Editing a nanobody against a Vulcanisaeta methyltransferase-domain protein

An isoleucine on a loop of the target lies where two of the nanobody's binding loops, CDR1 and CDR2, meet its surface. The target is the methylated-DNA-[protein]-cysteine S-methyltransferase DNA binding domain-containing protein from Vulcanisaeta. All structures and binding effects described here are computed, and none is measured.

Target sequence: MRCVTLSIVGIGILEICIYSDKIREIRVRVGIDGIKNNNEEPIIKLILDYITGIAKPQDIIGHIELSPGLLGLAQVAMLSIPRGTVATYAQIARLLNTSPRAAGRLASANKLPVIVPCHRVIKSDGSLGGYSVSDTYVKSRLLMMEGVSISNGKVPKQYMVSSTVLVKNFRELLNHVSQGMVI

Starting nanobody (VHH) sequence: EVQLVESGGGLVQPGGSLTLSCAASGFTFSNANLAWYRQAPGKKRELVAGISTSGKTGYADSVKGRFTISRDNAKNSVYLQMNSLRAEDTAVYYCAAIEFREGDVPIANFYWGQGTLVTVSS

Numbering runs sequentially along each chain and follows no antibody scheme. The isoleucine is target Ile54, which meets binder Asn33 and Lys56. The binder's CDR3 runs alongside the target strand from Thr5 to Ile8, while its framework reaches target Gly147 and Tyr159. Each design edits the parent sequence, meaning the best binder so far.

1. What happens when p.Pro106Gln and p.Ala108Tyr are made together in CDR3? Prediction: The design is far less likely to bind, by the model. In the parent sequence, both positions form backbone hydrogen bonds with target Ser7, and binder Ala108 also bonds to target Val9. The variant cannot be placed reliably. A bulky tyrosine may crowd this pairing, but neither edit is tested alone.

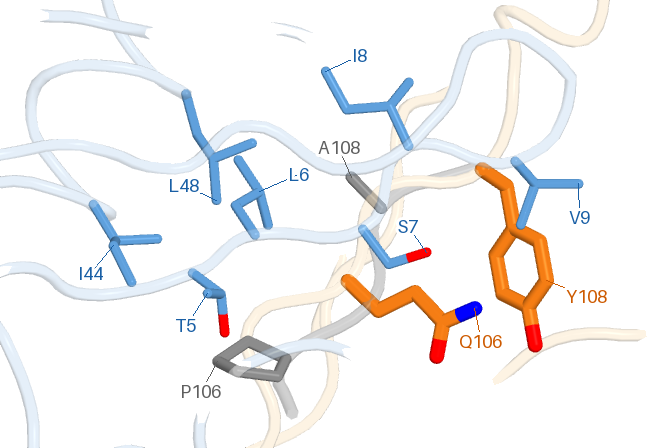
Edits p.Pro106Gln and p.Ala108Tyr are laid onto the parent pose near target Ser7 and Val9, with old side chains gray, new ones orange and target residues blue. Dashes in these pictures mark polar contacts in a single prediction; only those that persist from model to model count as bonds in the text.

2. How does the binder fare with p.Asp104Glu and p.Pro106Ser? Prediction: The pair is expected to strengthen binding. Binder Asp104 has a salt bridge to target Lys36, which Glu104 only grazes. Binder Ser106 keeps the backbone bond to target Ser7 and hydrogen-bonds to target Asn37, where proline merely rests. A small polar side chain may suit this polar loop, though the credit cannot be divided. Both edits enter the parent sequence.

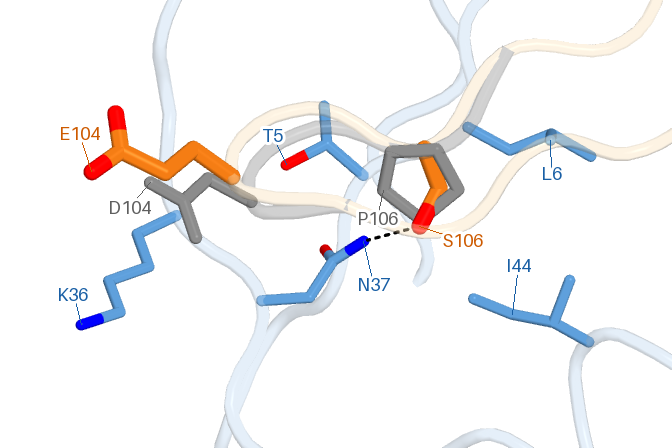
Edits p.Asp104Glu and p.Pro106Ser appear with target Leu6, Lys36 and Asn37.

3. What do p.Val105Asn and p.Asn109Val do in CDR3? Prediction: This design is inferior by the score. Binder position 105 still lies against target Gly34, and 109 against target Val9. Contact with target Leu6 passes from binder Phe100 to Ser106. These small shifts do not clearly explain the loss, and the edits are dropped.

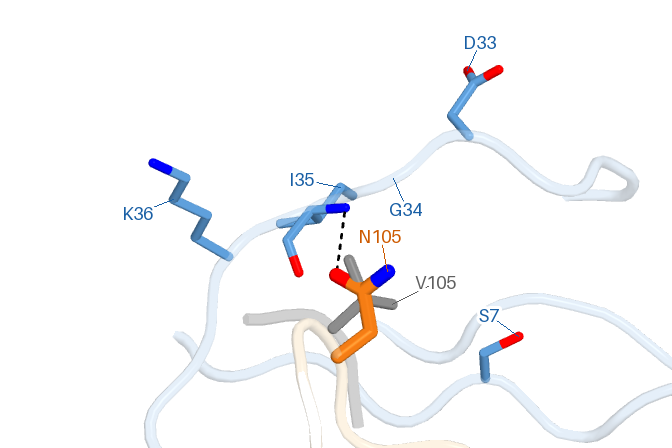
Edit p.Val105Asn is shown beside target Gly34, Ile35 and Lys36.

4. What follows from p.Ala108Val with p.Asn109Ile? Prediction: By the model, binding is less likely. Binder Val108 keeps its backbone bonds and adds contact with target Leu6, Ile8 and Leu48, while Ile109 stays on target Val9. Binder Val105 loses target Gly34. The added bulk may displace the loop, although either edit could be responsible. The parent sequence stands.

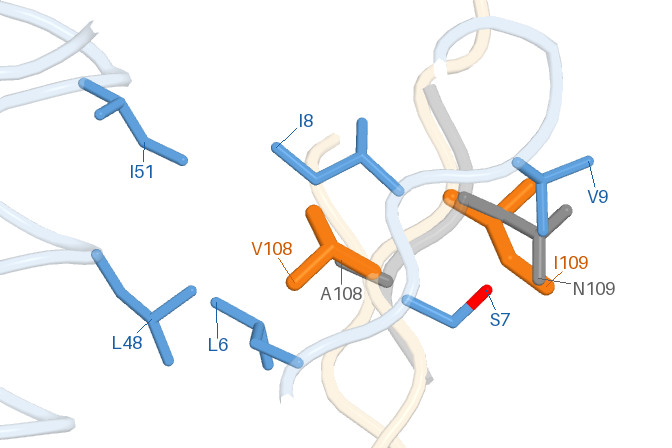
Edits p.Ala108Val and p.Asn109Ile appear with target Leu6, Ile8, Val9 and Leu48.

5. What is the effect of p.Ser52Ile in CDR2 with p.Phe100Asp in CDR3? Prediction: The design is far inferior by the score. Binder Ser52 only brushes target Asp49 and Ile54, whereas Phe100 sits against target Leu6, Ile44 and Leu48. No dependable pose emerges for the variant. Putting a carboxylate on that hydrophobic patch is a plausible cause, but the CDR2 edit may contribute. Neither is kept.

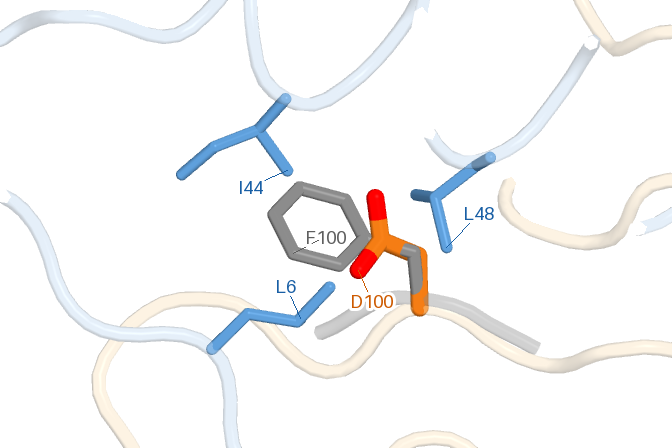
Edit p.Phe100Asp is laid onto the parent pose beside target Leu6, Ile44 and Leu48.

6. What does p.Ala108Leu do alone? Prediction: It is expected to weaken binding greatly. Leucine retains alanine's backbone bonds to target Ser7 and Val9 and reaches target Leu6, Ile8 and Leu48. Hydrophobic contact often helps, but only when the side chain fits without strain. The likely reading is that this space is too tight, and alanine stays.

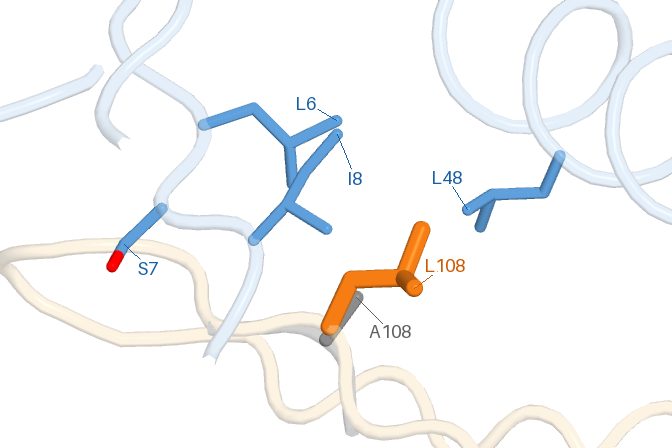
Edit p.Ala108Leu is shown with target Leu6, Ser7, Ile8 and Leu48.

7. How do p.Ile98His and p.Ile107Thr in CDR3 compare with the parent sequence? Prediction: The variant is less likely to bind, by the model. Binder Ile98 touches target Ile51 and Thr52, while histidine keeps only Thr52. Binder position 107 skims the target strand with either side chain. A polar ring may sit poorly near target Ile51, but its effect is not isolated. Both edits are set aside.

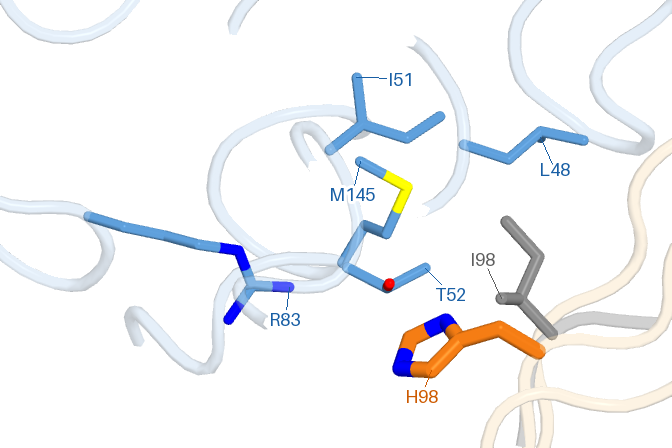
Edit p.Ile98His appears near target Ile51, Thr52 and Met145.

8. What comes of p.Ala108Ile? Prediction: By the score, it is inferior. Like leucine, isoleucine preserves the backbone bonds and adds contact with target Leu6, Ile8 and Leu48. Two differently branched side chains now lose to alanine as single edits, which suggests that size is the main problem. The parent sequence is unchanged.

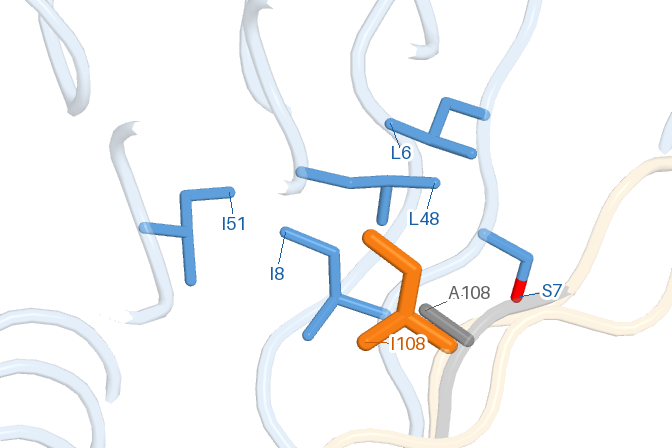
Edit p.Ala108Ile is shown among target Leu6, Ile8, Leu48 and Ile51.

9. What happens with p.Ile51Tyr in CDR2 and p.Ala108Gln? Prediction: The model finds binding far less likely. Binder Ile51 has only marginal contact with target Ile54, while Ala108 pairs with the target backbone. The variant has no trustworthy pose to inspect. Glutamine may crowd the strand, tyrosine may disturb the nanobody's own fold, or both. Neither edit goes forward.

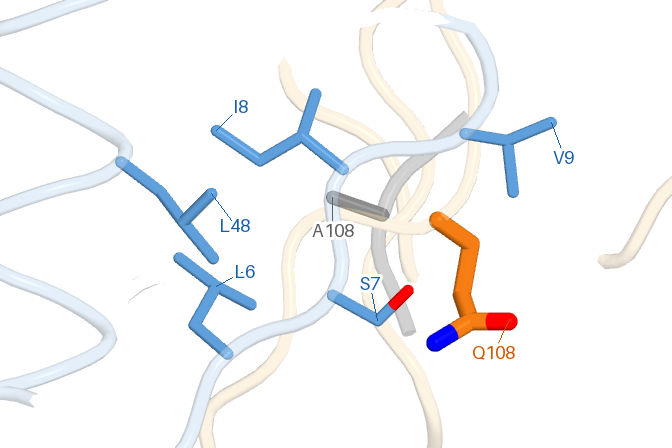
Edit p.Ala108Gln is laid onto the parent pose near target Ser7, Ile8, Val9 and Leu48.

10. How does p.Val105Ile combine with p.Ala108Leu? Prediction: Together they are expected to weaken binding. Binder Ile105 touches target Gly34 just as valine does. Binder Leu108 keeps the backbone bonds and adds contact with target Leu6 and Ile8. Given its result alone, leucine is the likelier cause, and the pair is discarded.

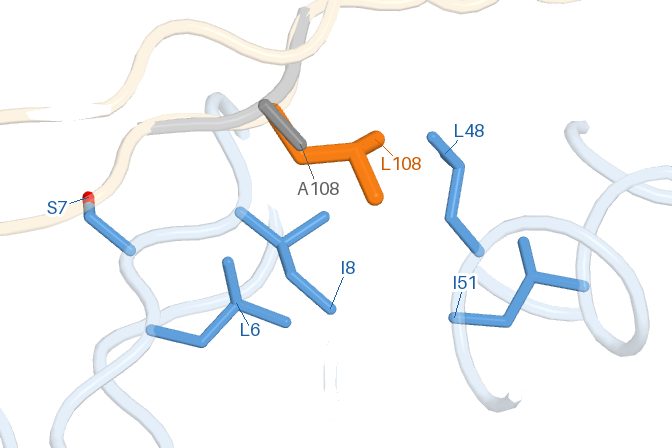
Edit p.Ala108Leu appears with target Leu6, Ile8, Leu48 and Ile51.

11. What about p.Val105Tyr with p.Ala108Leu? Prediction: The design is inferior by the score. Binder Tyr105 stays on target Gly34, and Leu108 meets target Leu6, Ile8 and Leu48. Binder Thr53 gains a hydrogen bond to target Lys45, and Ser106 gains contact with target Leu6. These additions apparently fail to offset the leucine, so the parent sequence stands.

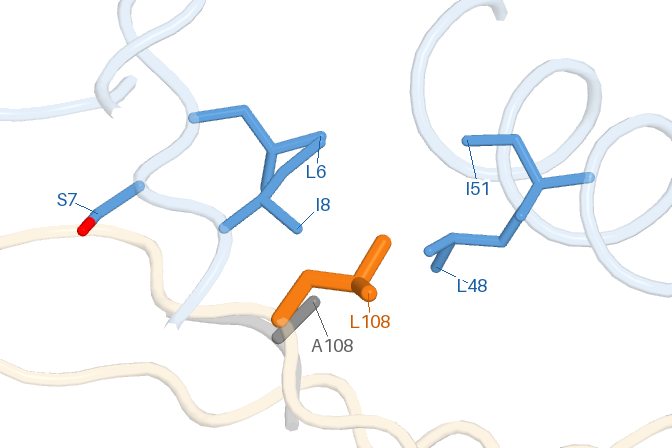
Edit p.Ala108Leu is drawn beside target Leu6, Ser7, Ile8 and Leu48.

12. What does p.Gly58Ala do in CDR2? Prediction: This design is more likely to bind, by the model. Glycine hardly reaches target Ile54, whereas alanine's methyl group rests against it. Binder Ser52 also closes onto that isoleucine, and Thr53 gains a hydrogen bond to target Lys45. The methyl probably fills a small gap and helps seat CDR2. The edit joins the parent sequence.

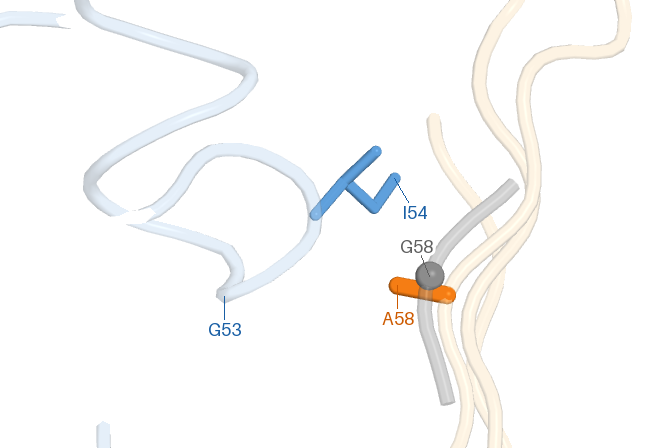
Edit p.Gly58Ala is shown with target Gly53 and Ile54.

13. What results from p.Ile98Ala with p.Asn109Glu? Prediction: The pair is superior by the score. Binder Ala98 gives up target Ile51 and nearly loses Thr52, while Glu109 remains against target Val9. Binder Phe110 trades target Ile11 for Ile8 and Ile51, and Ser106 gains a hydrogen bond to target Asn38. The smaller residue at 98 may let the phenylalanine ring settle, though neither edit is isolated. Both are carried forward.

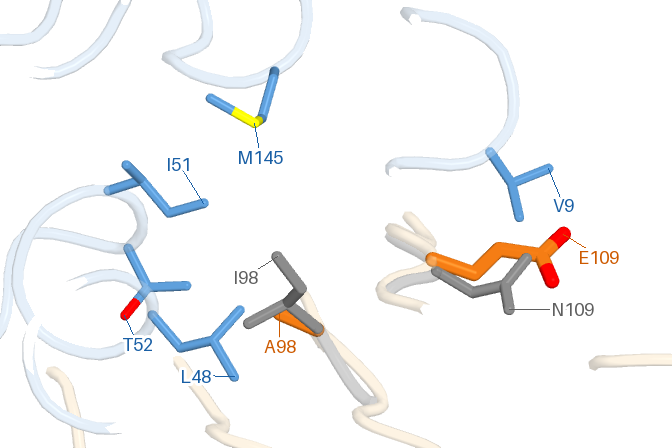
Edits p.Ile98Ala and p.Asn109Glu appear with target Val9, Ile51 and Thr52.

14. How does the binder respond to p.Val105Trp? Prediction: It is about as likely to bind, by the model. Valine contacts target Gly34 and Ile35, whereas tryptophan contacts target Thr5 and Gly34. Binder Ser106 switches its hydrogen bond from target Asn38 to Asn37, and binder Glu102 no longer lies near the like charge of target Glu41. These exchanges may cancel, and valine stays.

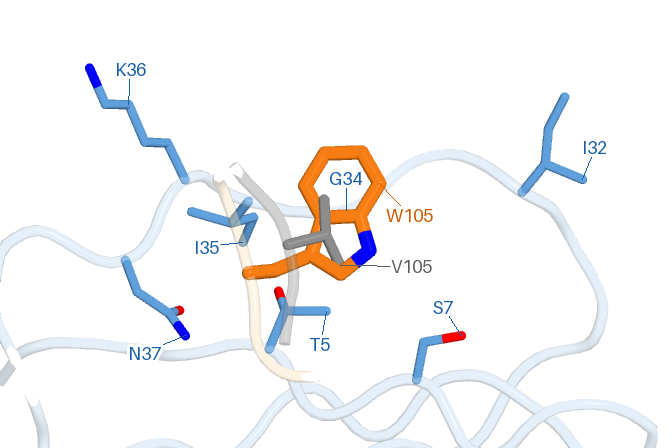
Edit p.Val105Trp is shown near target Thr5, Gly34 and Ile35.

15. What does p.Val105Ile do by itself? Prediction: The design is about level by the score. Isoleucine keeps target Ile35 and loses Gly34, and the close approach of binder Glu102 to target Glu41 again disappears. This position seems to accept larger hydrophobic side chains without profiting from them. The edit is not retained.

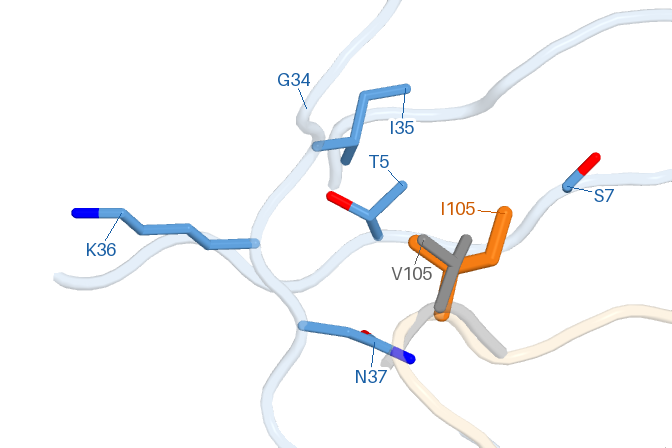
Edit p.Val105Ile appears beside target Gly34, Ile35 and Lys36.

16. What is the effect of p.Ile107Val? Prediction: Computed binding is essentially unchanged. Both side chains make only glancing contact with target Leu6, Ser7 and Val9, so removing a carbon probably takes little from the interface. The parent sequence keeps isoleucine.

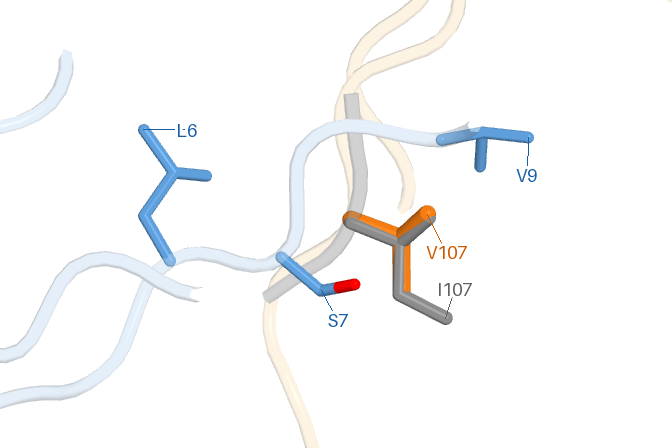
Edit p.Ile107Val is shown with target Leu6, Ser7 and Val9.

17. What follows from p.Lys56Met in CDR2? Prediction: By the model, binding is about equally likely. Methionine keeps lysine's contact with target Ile54 and adds target Asp49, while binder Ser106 loses its hydrogen bond to target Asn38. Both side chains are long and flexible, which may matter more here than charge. Lysine stays.

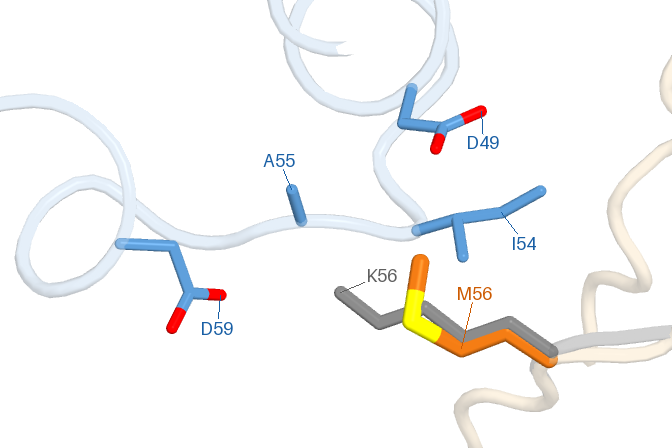
Edit p.Lys56Met appears with target Asp49, Ile54 and Asp59.

The best overall is design 13, which carries p.Gly58Ala, p.Ile98Ala, p.Asp104Glu, p.Pro106Ser and p.Asn109Glu. By the model, it is far more likely to bind than the starting nanobody, and its interface is predicted with confidence.

Final sequence: EVQLVESGGGLVQPGGSLTLSCAASGFTFSNANLAWYRQAPGKKRELVAGISTSGKTAYADSVKGRFTISRDNAKNSVYLQMNSLRAEDTAVYYCAAAEFREGEVSIAEFYWGQGTLVTVSS

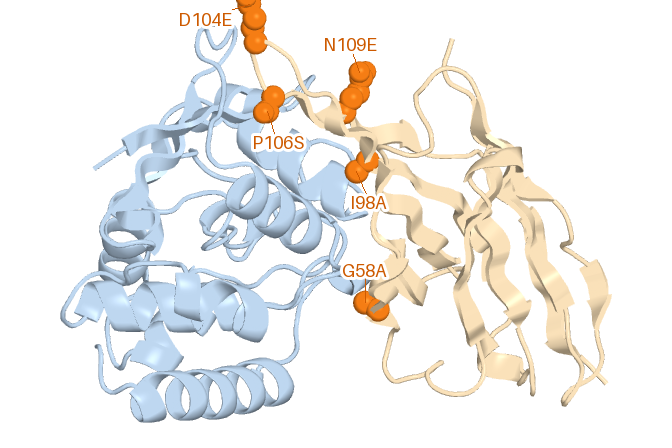
The whole final complex shows the target in pale blue and the binder in pale orange, with side chains that differ from the start as orange spheres.

The predictions favor a CDR3 that lies close along the target strand, with backbone bonds from binder positions 106 and 108 to target Ser7 and from 108 to target Val9. Alanine is preferred at 108. Serine at 106, introduced together with Glu104, offers a hydrogen bond to target Asn37 or Asn38. Aromatic rings cover the nearby hydrophobic surface: binder Phe100 on target Leu6, Ile44 and Leu48, and binder Phe110 on target Ile8, Ile51, Thr52 and Met145. A small alanine at binder position 98 is favored in combination with Glu109.

Around target Ile54, the predictions favor alanine at binder position 58, alongside Ser52 and either lysine or methionine at 56. Binder Asn33, Tyr37, Gln39 and Thr53 supply hydrogen bonds, and framework Lys44, Arg45, Leu47 and Trp112 add packing, although no design tests these positions. Binder positions 105 and 107 tolerate the hydrophobic replacements tried singly.

The clearest thing to avoid is a side chain larger than alanine at binder position 108, even when it adds contacts. Aspartate at 100 and histidine at 98 are also suspect, though only on the evidence of paired edits.